Q: The target is a BRCT domain-containing protein from Bacilli, possibly just one domain of it.

Target sequence: MKDLSQQPIIFTGKLNSLTRLQAQQLAAMLGAFPQTNMNQKIKYVIAGQIEQSMFEILTTKKIKYAETHSVEILNESEFLKWCIWRLQQKNSF

Starting nanobody, numbered sequentially: QVQLQESGGGLVQPGGSLRLSCAASGLTFSFYVMSWYRQAPGKERELVATTLSIGDITQYADSVKGRFTISRDNAKNTVSLQMNSLKPEDTAVYYCNLRSPSRGRVQEYWGQGTQVTVSS

In silico complex, binder last:
Amino acid sequence: MKDLSQQPIIFTGKLNSLTRLQAQQLAAMLGAFPQTNMNQKIKYVIAGQIEQSMFEILTTKKIKYAETHSVEILNESEFLKWCIWRLQQKNSF
Amino acid sequence: QVQLQESGGGLVQPGGSLRLSCAASGLTFSFYVMSWYRQAPGKERELVATTLSIGDITQYADSVKGRFTISRDNAKNTVSLQMNSLKPEDTAVYYCNLRSPSRGRVQEYWGQGTQVTVSS
């Protein structure tokens, strides 16, 4: 499992079981650094489903950037597993 | 002040079913994990099942996978554990646990426990 603590991350695509706002708030409260724009410091992309819309174009660009810049891509389940794991630790954020 | 109250324990024959419930009161936050732990005599307390207050995710110990189901009702701040195909080795005190981020820390709360006994 990848530890997202203190890492810059970005969400892309549609998450199945939570909103973008919920995901960003939860990530921040657990000690990750959610970003709104792709940049060179981002270590992880959290990829939801690609929708058939203009959001598909933006999602595809972030994923393509991650693949060509050695940025790790995680799915929603992997993100949520990190959330549970982090809440089961005794450490401060 | 957060308080957790378990219910639904009892005595049941092997192969039977029980449903545990845990009601949380005093919650002032929306992000938390709720879990069921159990402790059998002479053993360490072990995690059984867990779920997050948002998202669609559950986790189970290997020993209960396929037999136990955790579910949540956020309107009632309740988590339940449906226990099917019970075995004598499931005999334990079952505890409800809640963990939440608060001010850069994890705050943890426990219920009092409810006894589950699986015996012929």

A: All structures and outcomes here are computed predictions, not measurements.

Q: What do V33W and L52Y do to the nanobody?

A: They are predicted to be very damaging. Binder Val33 in CDR1 rests against target Ile84 and Leu87, and binder Leu52 in CDR2 against Ile84. The mutant has no reliable pose, perhaps because two aromatic rings crowd this helical surface.

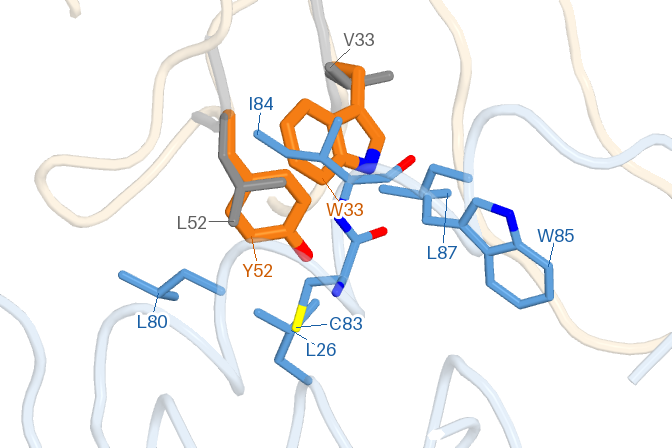
V33W and L52Y overlaid on the earlier pose near target Ile84 and Leu87, with old side chains gray, new ones orange and target residues blue. Throughout, dashed lines are the polar contacts of just the one model drawn; only those that persist from model to model count as bonds in the text.

Q: And F31I with I57K?

A: Predicted affinity is far lower, and the placement is uncertain. In the starting design, Phe31 in CDR1 covers target Gln25, Leu26 and Met29, while Ile57 in CDR2 meets target Leu80, Lys81 and Ile84. A lysine there could repel Lys81.

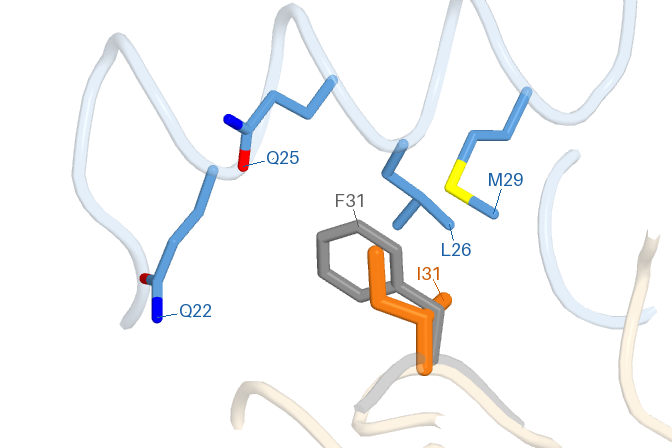
F31I on the earlier pose, near target Gln25, Leu26 and Met29.

Q: How about V33L with P101V?

A: This mutant outperforms the start in silico and becomes the reference. Leu33 keeps target Ile84 and Leu87, possibly filling the space more snugly. In CDR3, Val101 retains target Met29 and Phe93 but gives up proline's contacts with Leu30 and Leu87. The contacts don't explain the gain.

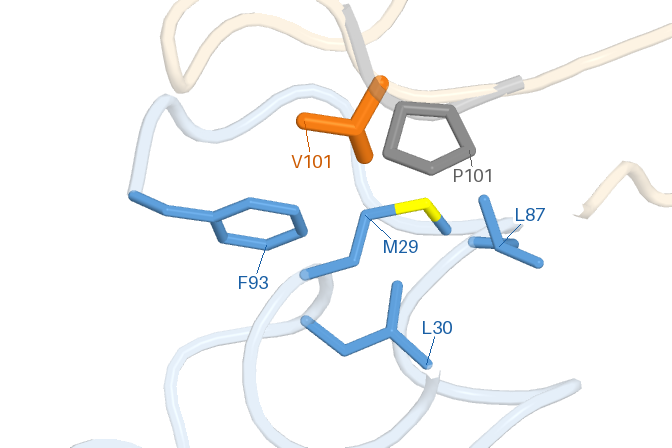
P101V beside target Met29, Leu30, Leu87 and Phe93.

Q: What about T50N and V106T?

A: They are predicted to be tolerated, without gain, so the reference stays. In CDR2, Thr50 leans on target Ile84, whereas asparagine only grazes Ile84 and Gln88. In CDR3, position 106 trades packing against target Phe93 for a hydrogen bond to Asn91's backbone. These effects may cancel.

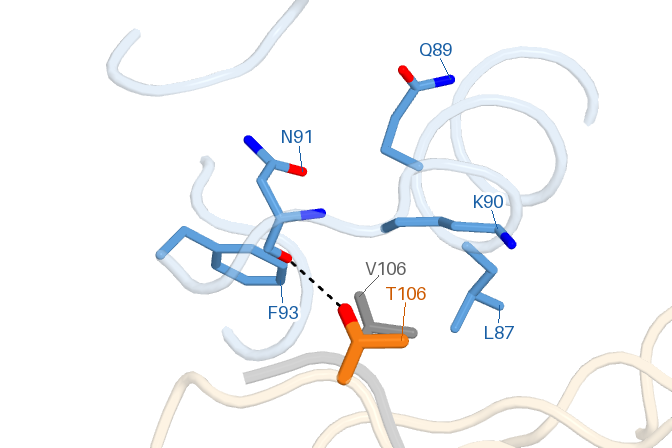
V106T near target Asn91 and Phe93.

Q: And L33Y with G104A?

A: The pair is predicted to be severely harmful, leaving no dependable pose. Tyrosine may be too bulky for Leu33's place against target Ile84 and Leu87. Binder Gly104 in CDR3 makes a backbone-to-backbone hydrogen bond with target Phe93, and even a methyl group might disturb that loop.

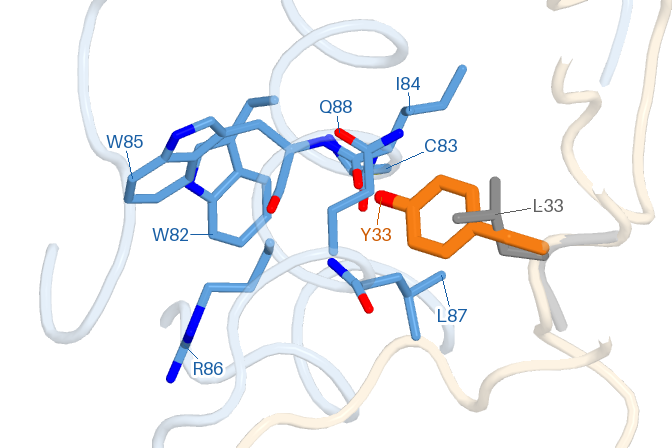
L33Y on the earlier pose, near target Ile84 and Leu87.

Q: What happens with L33V and S100Y?

A: Predicted affinity falls sharply. Val33 keeps target Leu87 but loses Ile84. In CDR3, Ser100 brushes target Met29 and Leu87, and the much larger tyrosine brushes only Leu87. Elsewhere the binder gains contacts with Gln88 and Leu80 but loses those with Ser17, Gln22 and Gln25, suggesting a less favorable seating.

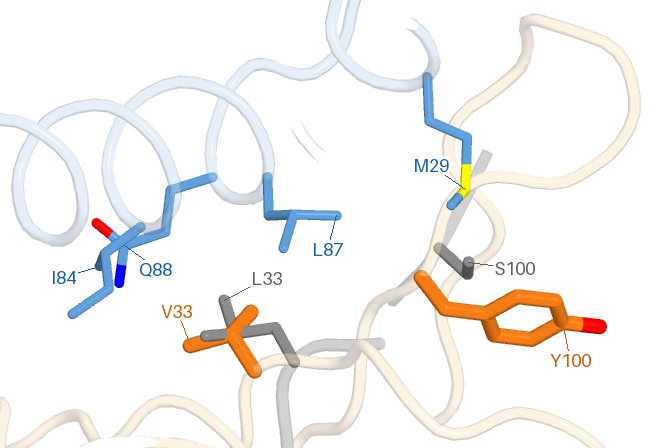
L33V and S100Y near target Met29, Ile84 and Leu87.

Q: How do F31V and L33H fare?

A: They underperform badly in silico, with no trustworthy pose. Valine may be too short to cover target Gln25, Leu26 and Met29, and histidine brings a polar ring to the greasy Ile84 and Leu87.

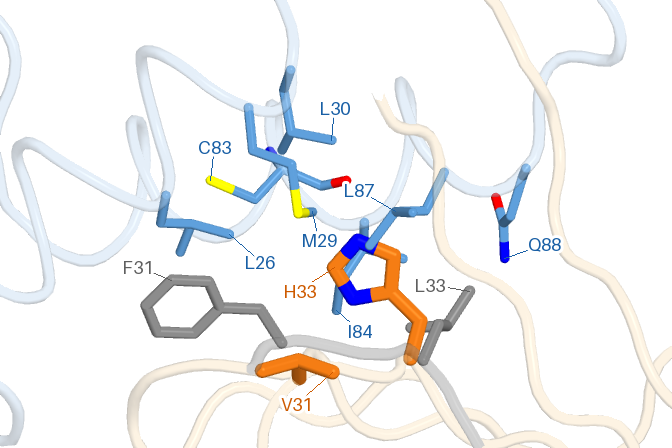
F31V and L33H on the earlier pose, near target Leu26, Met29, Ile84 and Leu87.

Q: And Y32I with V101L?

A: Predicted affinity is lower. In CDR1, isoleucine loses Tyr32's faint contact with target Leu87, while Leu101 meets the same Met29 and Phe93 as valine. Binder Asp56 gains packing on target Ser17, and binder Arg99 is no longer close to the like-charged target Lys90. These changes don't account for the decline.

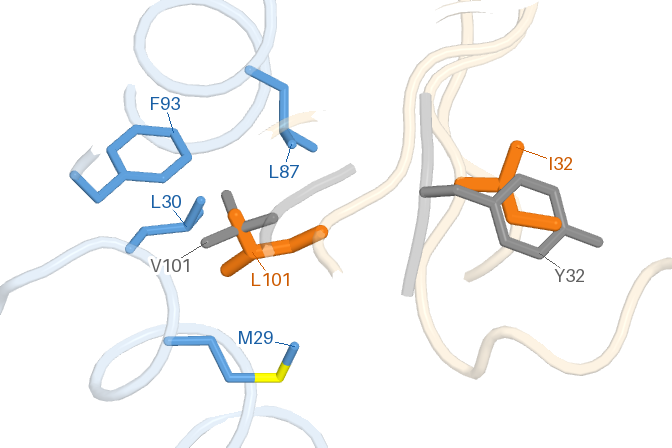
Y32I and V101L near target Met29, Leu87 and Phe93.

Q: What of R99K and V101M?

A: Together they are predicted to be advantageous, and both pass into the new reference. Met101 keeps target Met29 and Phe93 and adds Leu30 and Arg86, plausibly because it is long and flexible. In CDR3, Lys99 only skims target Leu87 and Gln88. It gives up arginine's backbone hydrogen bonds to Leu87, Gln88 and Gln89, but also its close approach to the positive Lys90. Either mutation could drive the gain.

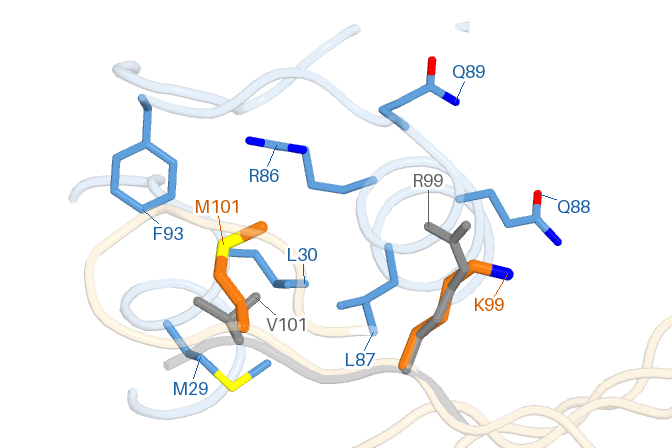
R99K and V101M among target Met29, Leu30, Arg86, Leu87, Gln88 and Phe93.

Q: How does L33Y do alongside D56L?

A: It is predicted to be highly damaging, and no pose is convincing. In the reference, the backbone of Asp56 in CDR2 hydrogen-bonds to target Ser17. Leucine could in principle keep that bond, so suspicion falls more on tyrosine crowding target Ile84 and Leu87.

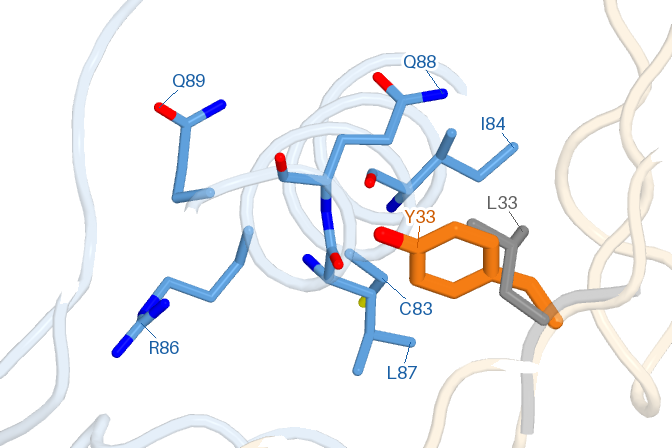
L33Y on the earlier pose, beside target Ile84, Leu87 and Gln88.

Q: And M101W with G104S?

A: This mutant greatly underperforms in silico. Trp101 holds target Met29 and Phe93 but loses Leu30 and Arg86, perhaps being too rigid to reach them. Ser104 preserves the backbone bond to Phe93, and binder Leu33 picks up target Gln88, but apparently neither compensates.

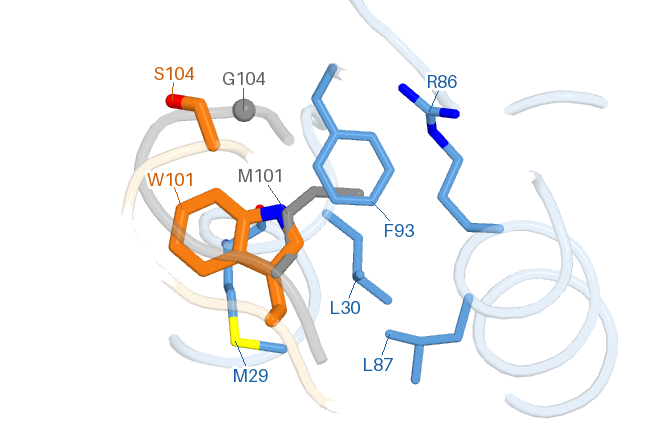
M101W and G104S near target Met29, Leu30, Arg86 and Phe93.

Q: What do I57V and K99L bring?

A: Predicted affinity is much lower, and the binder shifts. Val57 keeps target Leu80 but exchanges Lys81 and Ile84 for Ser17 and Leu18, while Leu99 settles against Phe93. Binder Leu33 leaves target Ile84 and Leu87 for Leu26 and Met29, and binder Tyr37 hydrogen-bonds to Leu87's backbone. The new arrangement seems a poor substitute.

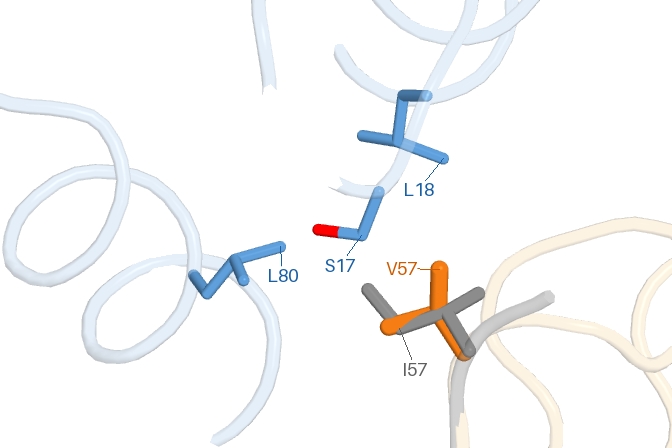
I57V near target Ser17, Leu18 and Leu80, with the old binder laid onto the new pose.

Q: And F31L with I57L?

A: They are predicted to be harmless but no better, so the reference stands. Leu31 still covers target Gln25, Leu26 and Met29, and Leu57 still meets Leu80, Lys81 and Ile84. Binder Ile54 and Asp56 add contacts with target Leu26 and Ser17, respectively. Leucine seems to supply enough hydrophobic bulk at both sites.

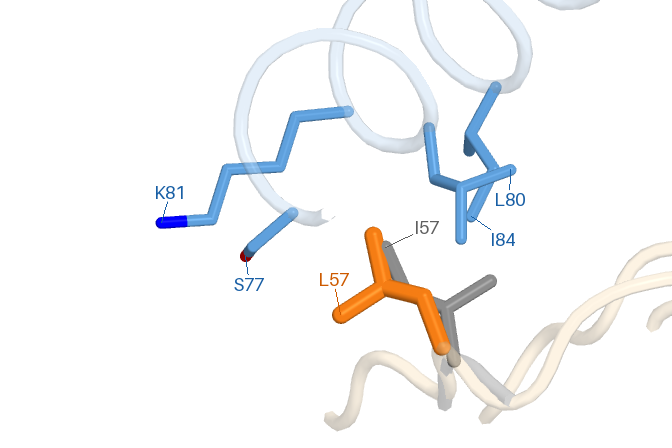
I57L against target Leu80, Lys81 and Ile84.

Q: What about L33I and I57Y?

A: The combination is predicted to be harmful. Ile33 keeps target Ile84 and Leu87, and Tyr57 adds Ser77 to Leu80, Lys81 and Ile84. The contacts don't explain the loss, though isoleucine's branching or tyrosine's bulk might fit less comfortably.

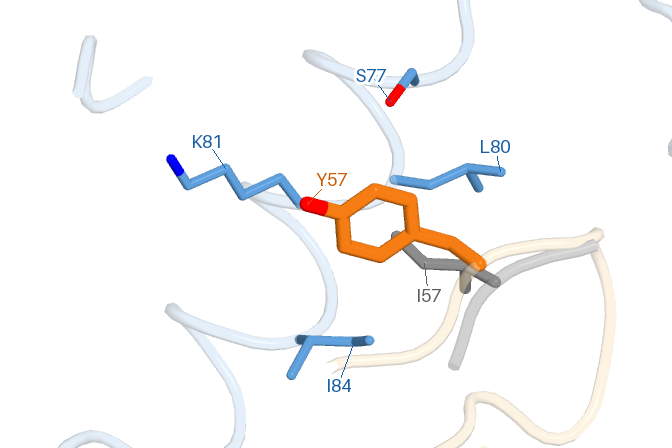
I57Y beside target Ser77, Leu80, Lys81 and Ile84.

Q: And L52P with D56E?

A: The mutant underperforms in silico. Leu52 lightly touches target Leu80, Cys83 and Leu87, whereas proline sits against Ile84. Glu56 loses the backbone hydrogen bond to target Ser17, and binder Phe31 moves from target Gln25 and Met29 to Cys83 and Leu87. Proline may reshape CDR2 and unsettle its neighbors.

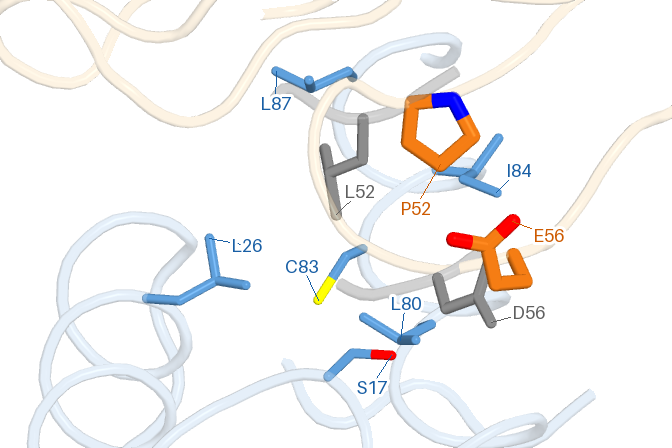
L52P and D56E near target Ser17, Leu80, Cys83, Ile84 and Leu87.

Q: How do Q59R and G104M turn out?

A: Predicted affinity drops steeply, with no credible pose. Gln59 in CDR2 lies against target Ile84, and arginine would bring positive charge near Lys81. Methionine at 104 may distort the loop that bonds to target Phe93.

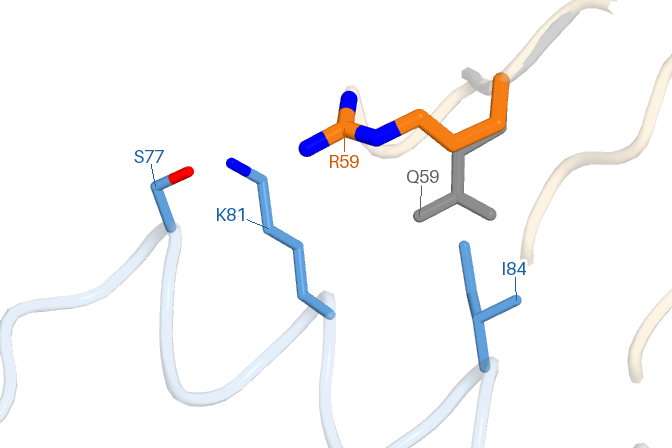
Q59R on the earlier pose, near target Ser77, Lys81 and Ile84.

Q: Which design is best overall?

A: The reference carrying V33L, R99K and P101M. Its predicted affinity is far higher than the start's, and its interface is modelled with confidence.

Final sequence: QVQLQESGGGLVQPGGSLRLSCAASGLTFSFYLMSWYRQAPGKERELVATTLSIGDITQYADSVKGRFTISRDNAKNTVSLQMNSLKPEDTAVYYCNLKSMSRGRVQEYWGQGTQVTVSS

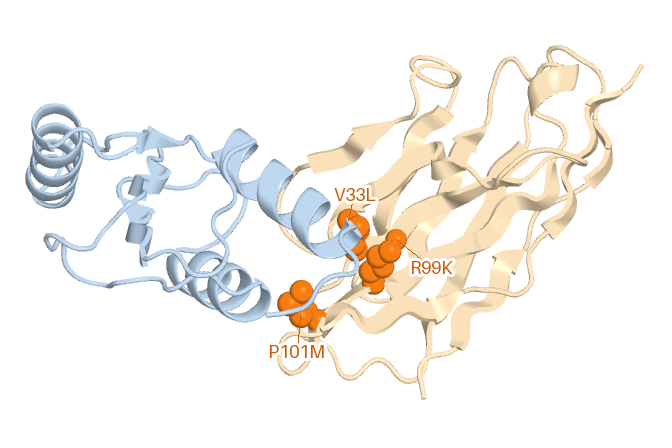
The final complex, with target pale blue, binder pale orange and side chains differing from the start as orange spheres.

Q: What does this target want from a binder?

A: The predictions favor moderately sized hydrophobic side chains against its helices. That means leucine at binder position 33 for target Ile84 and Leu87, phenylalanine or leucine at 31 for Gln25, Leu26 and Met29, and isoleucine or leucine at 57 for Leu80, Lys81 and Ile84. They also favor flexible methionine at 101 for Met29, Leu30, Arg86 and Phe93, accompanied by lysine at 99.

Binder Ile54 adds packing on target Leu18 and Gln22, and binder Gln59 on Ile84. Backbone hydrogen bonds from binder Asp56 and Gly104 secure target Ser17 and Phe93.

The predictions disfavor aromatic rings at 33, any replacement of Gly104, small branched residues at 31, and positive charge near target Lys81. Because the mutations come in pairs, each single-position preference remains an inference.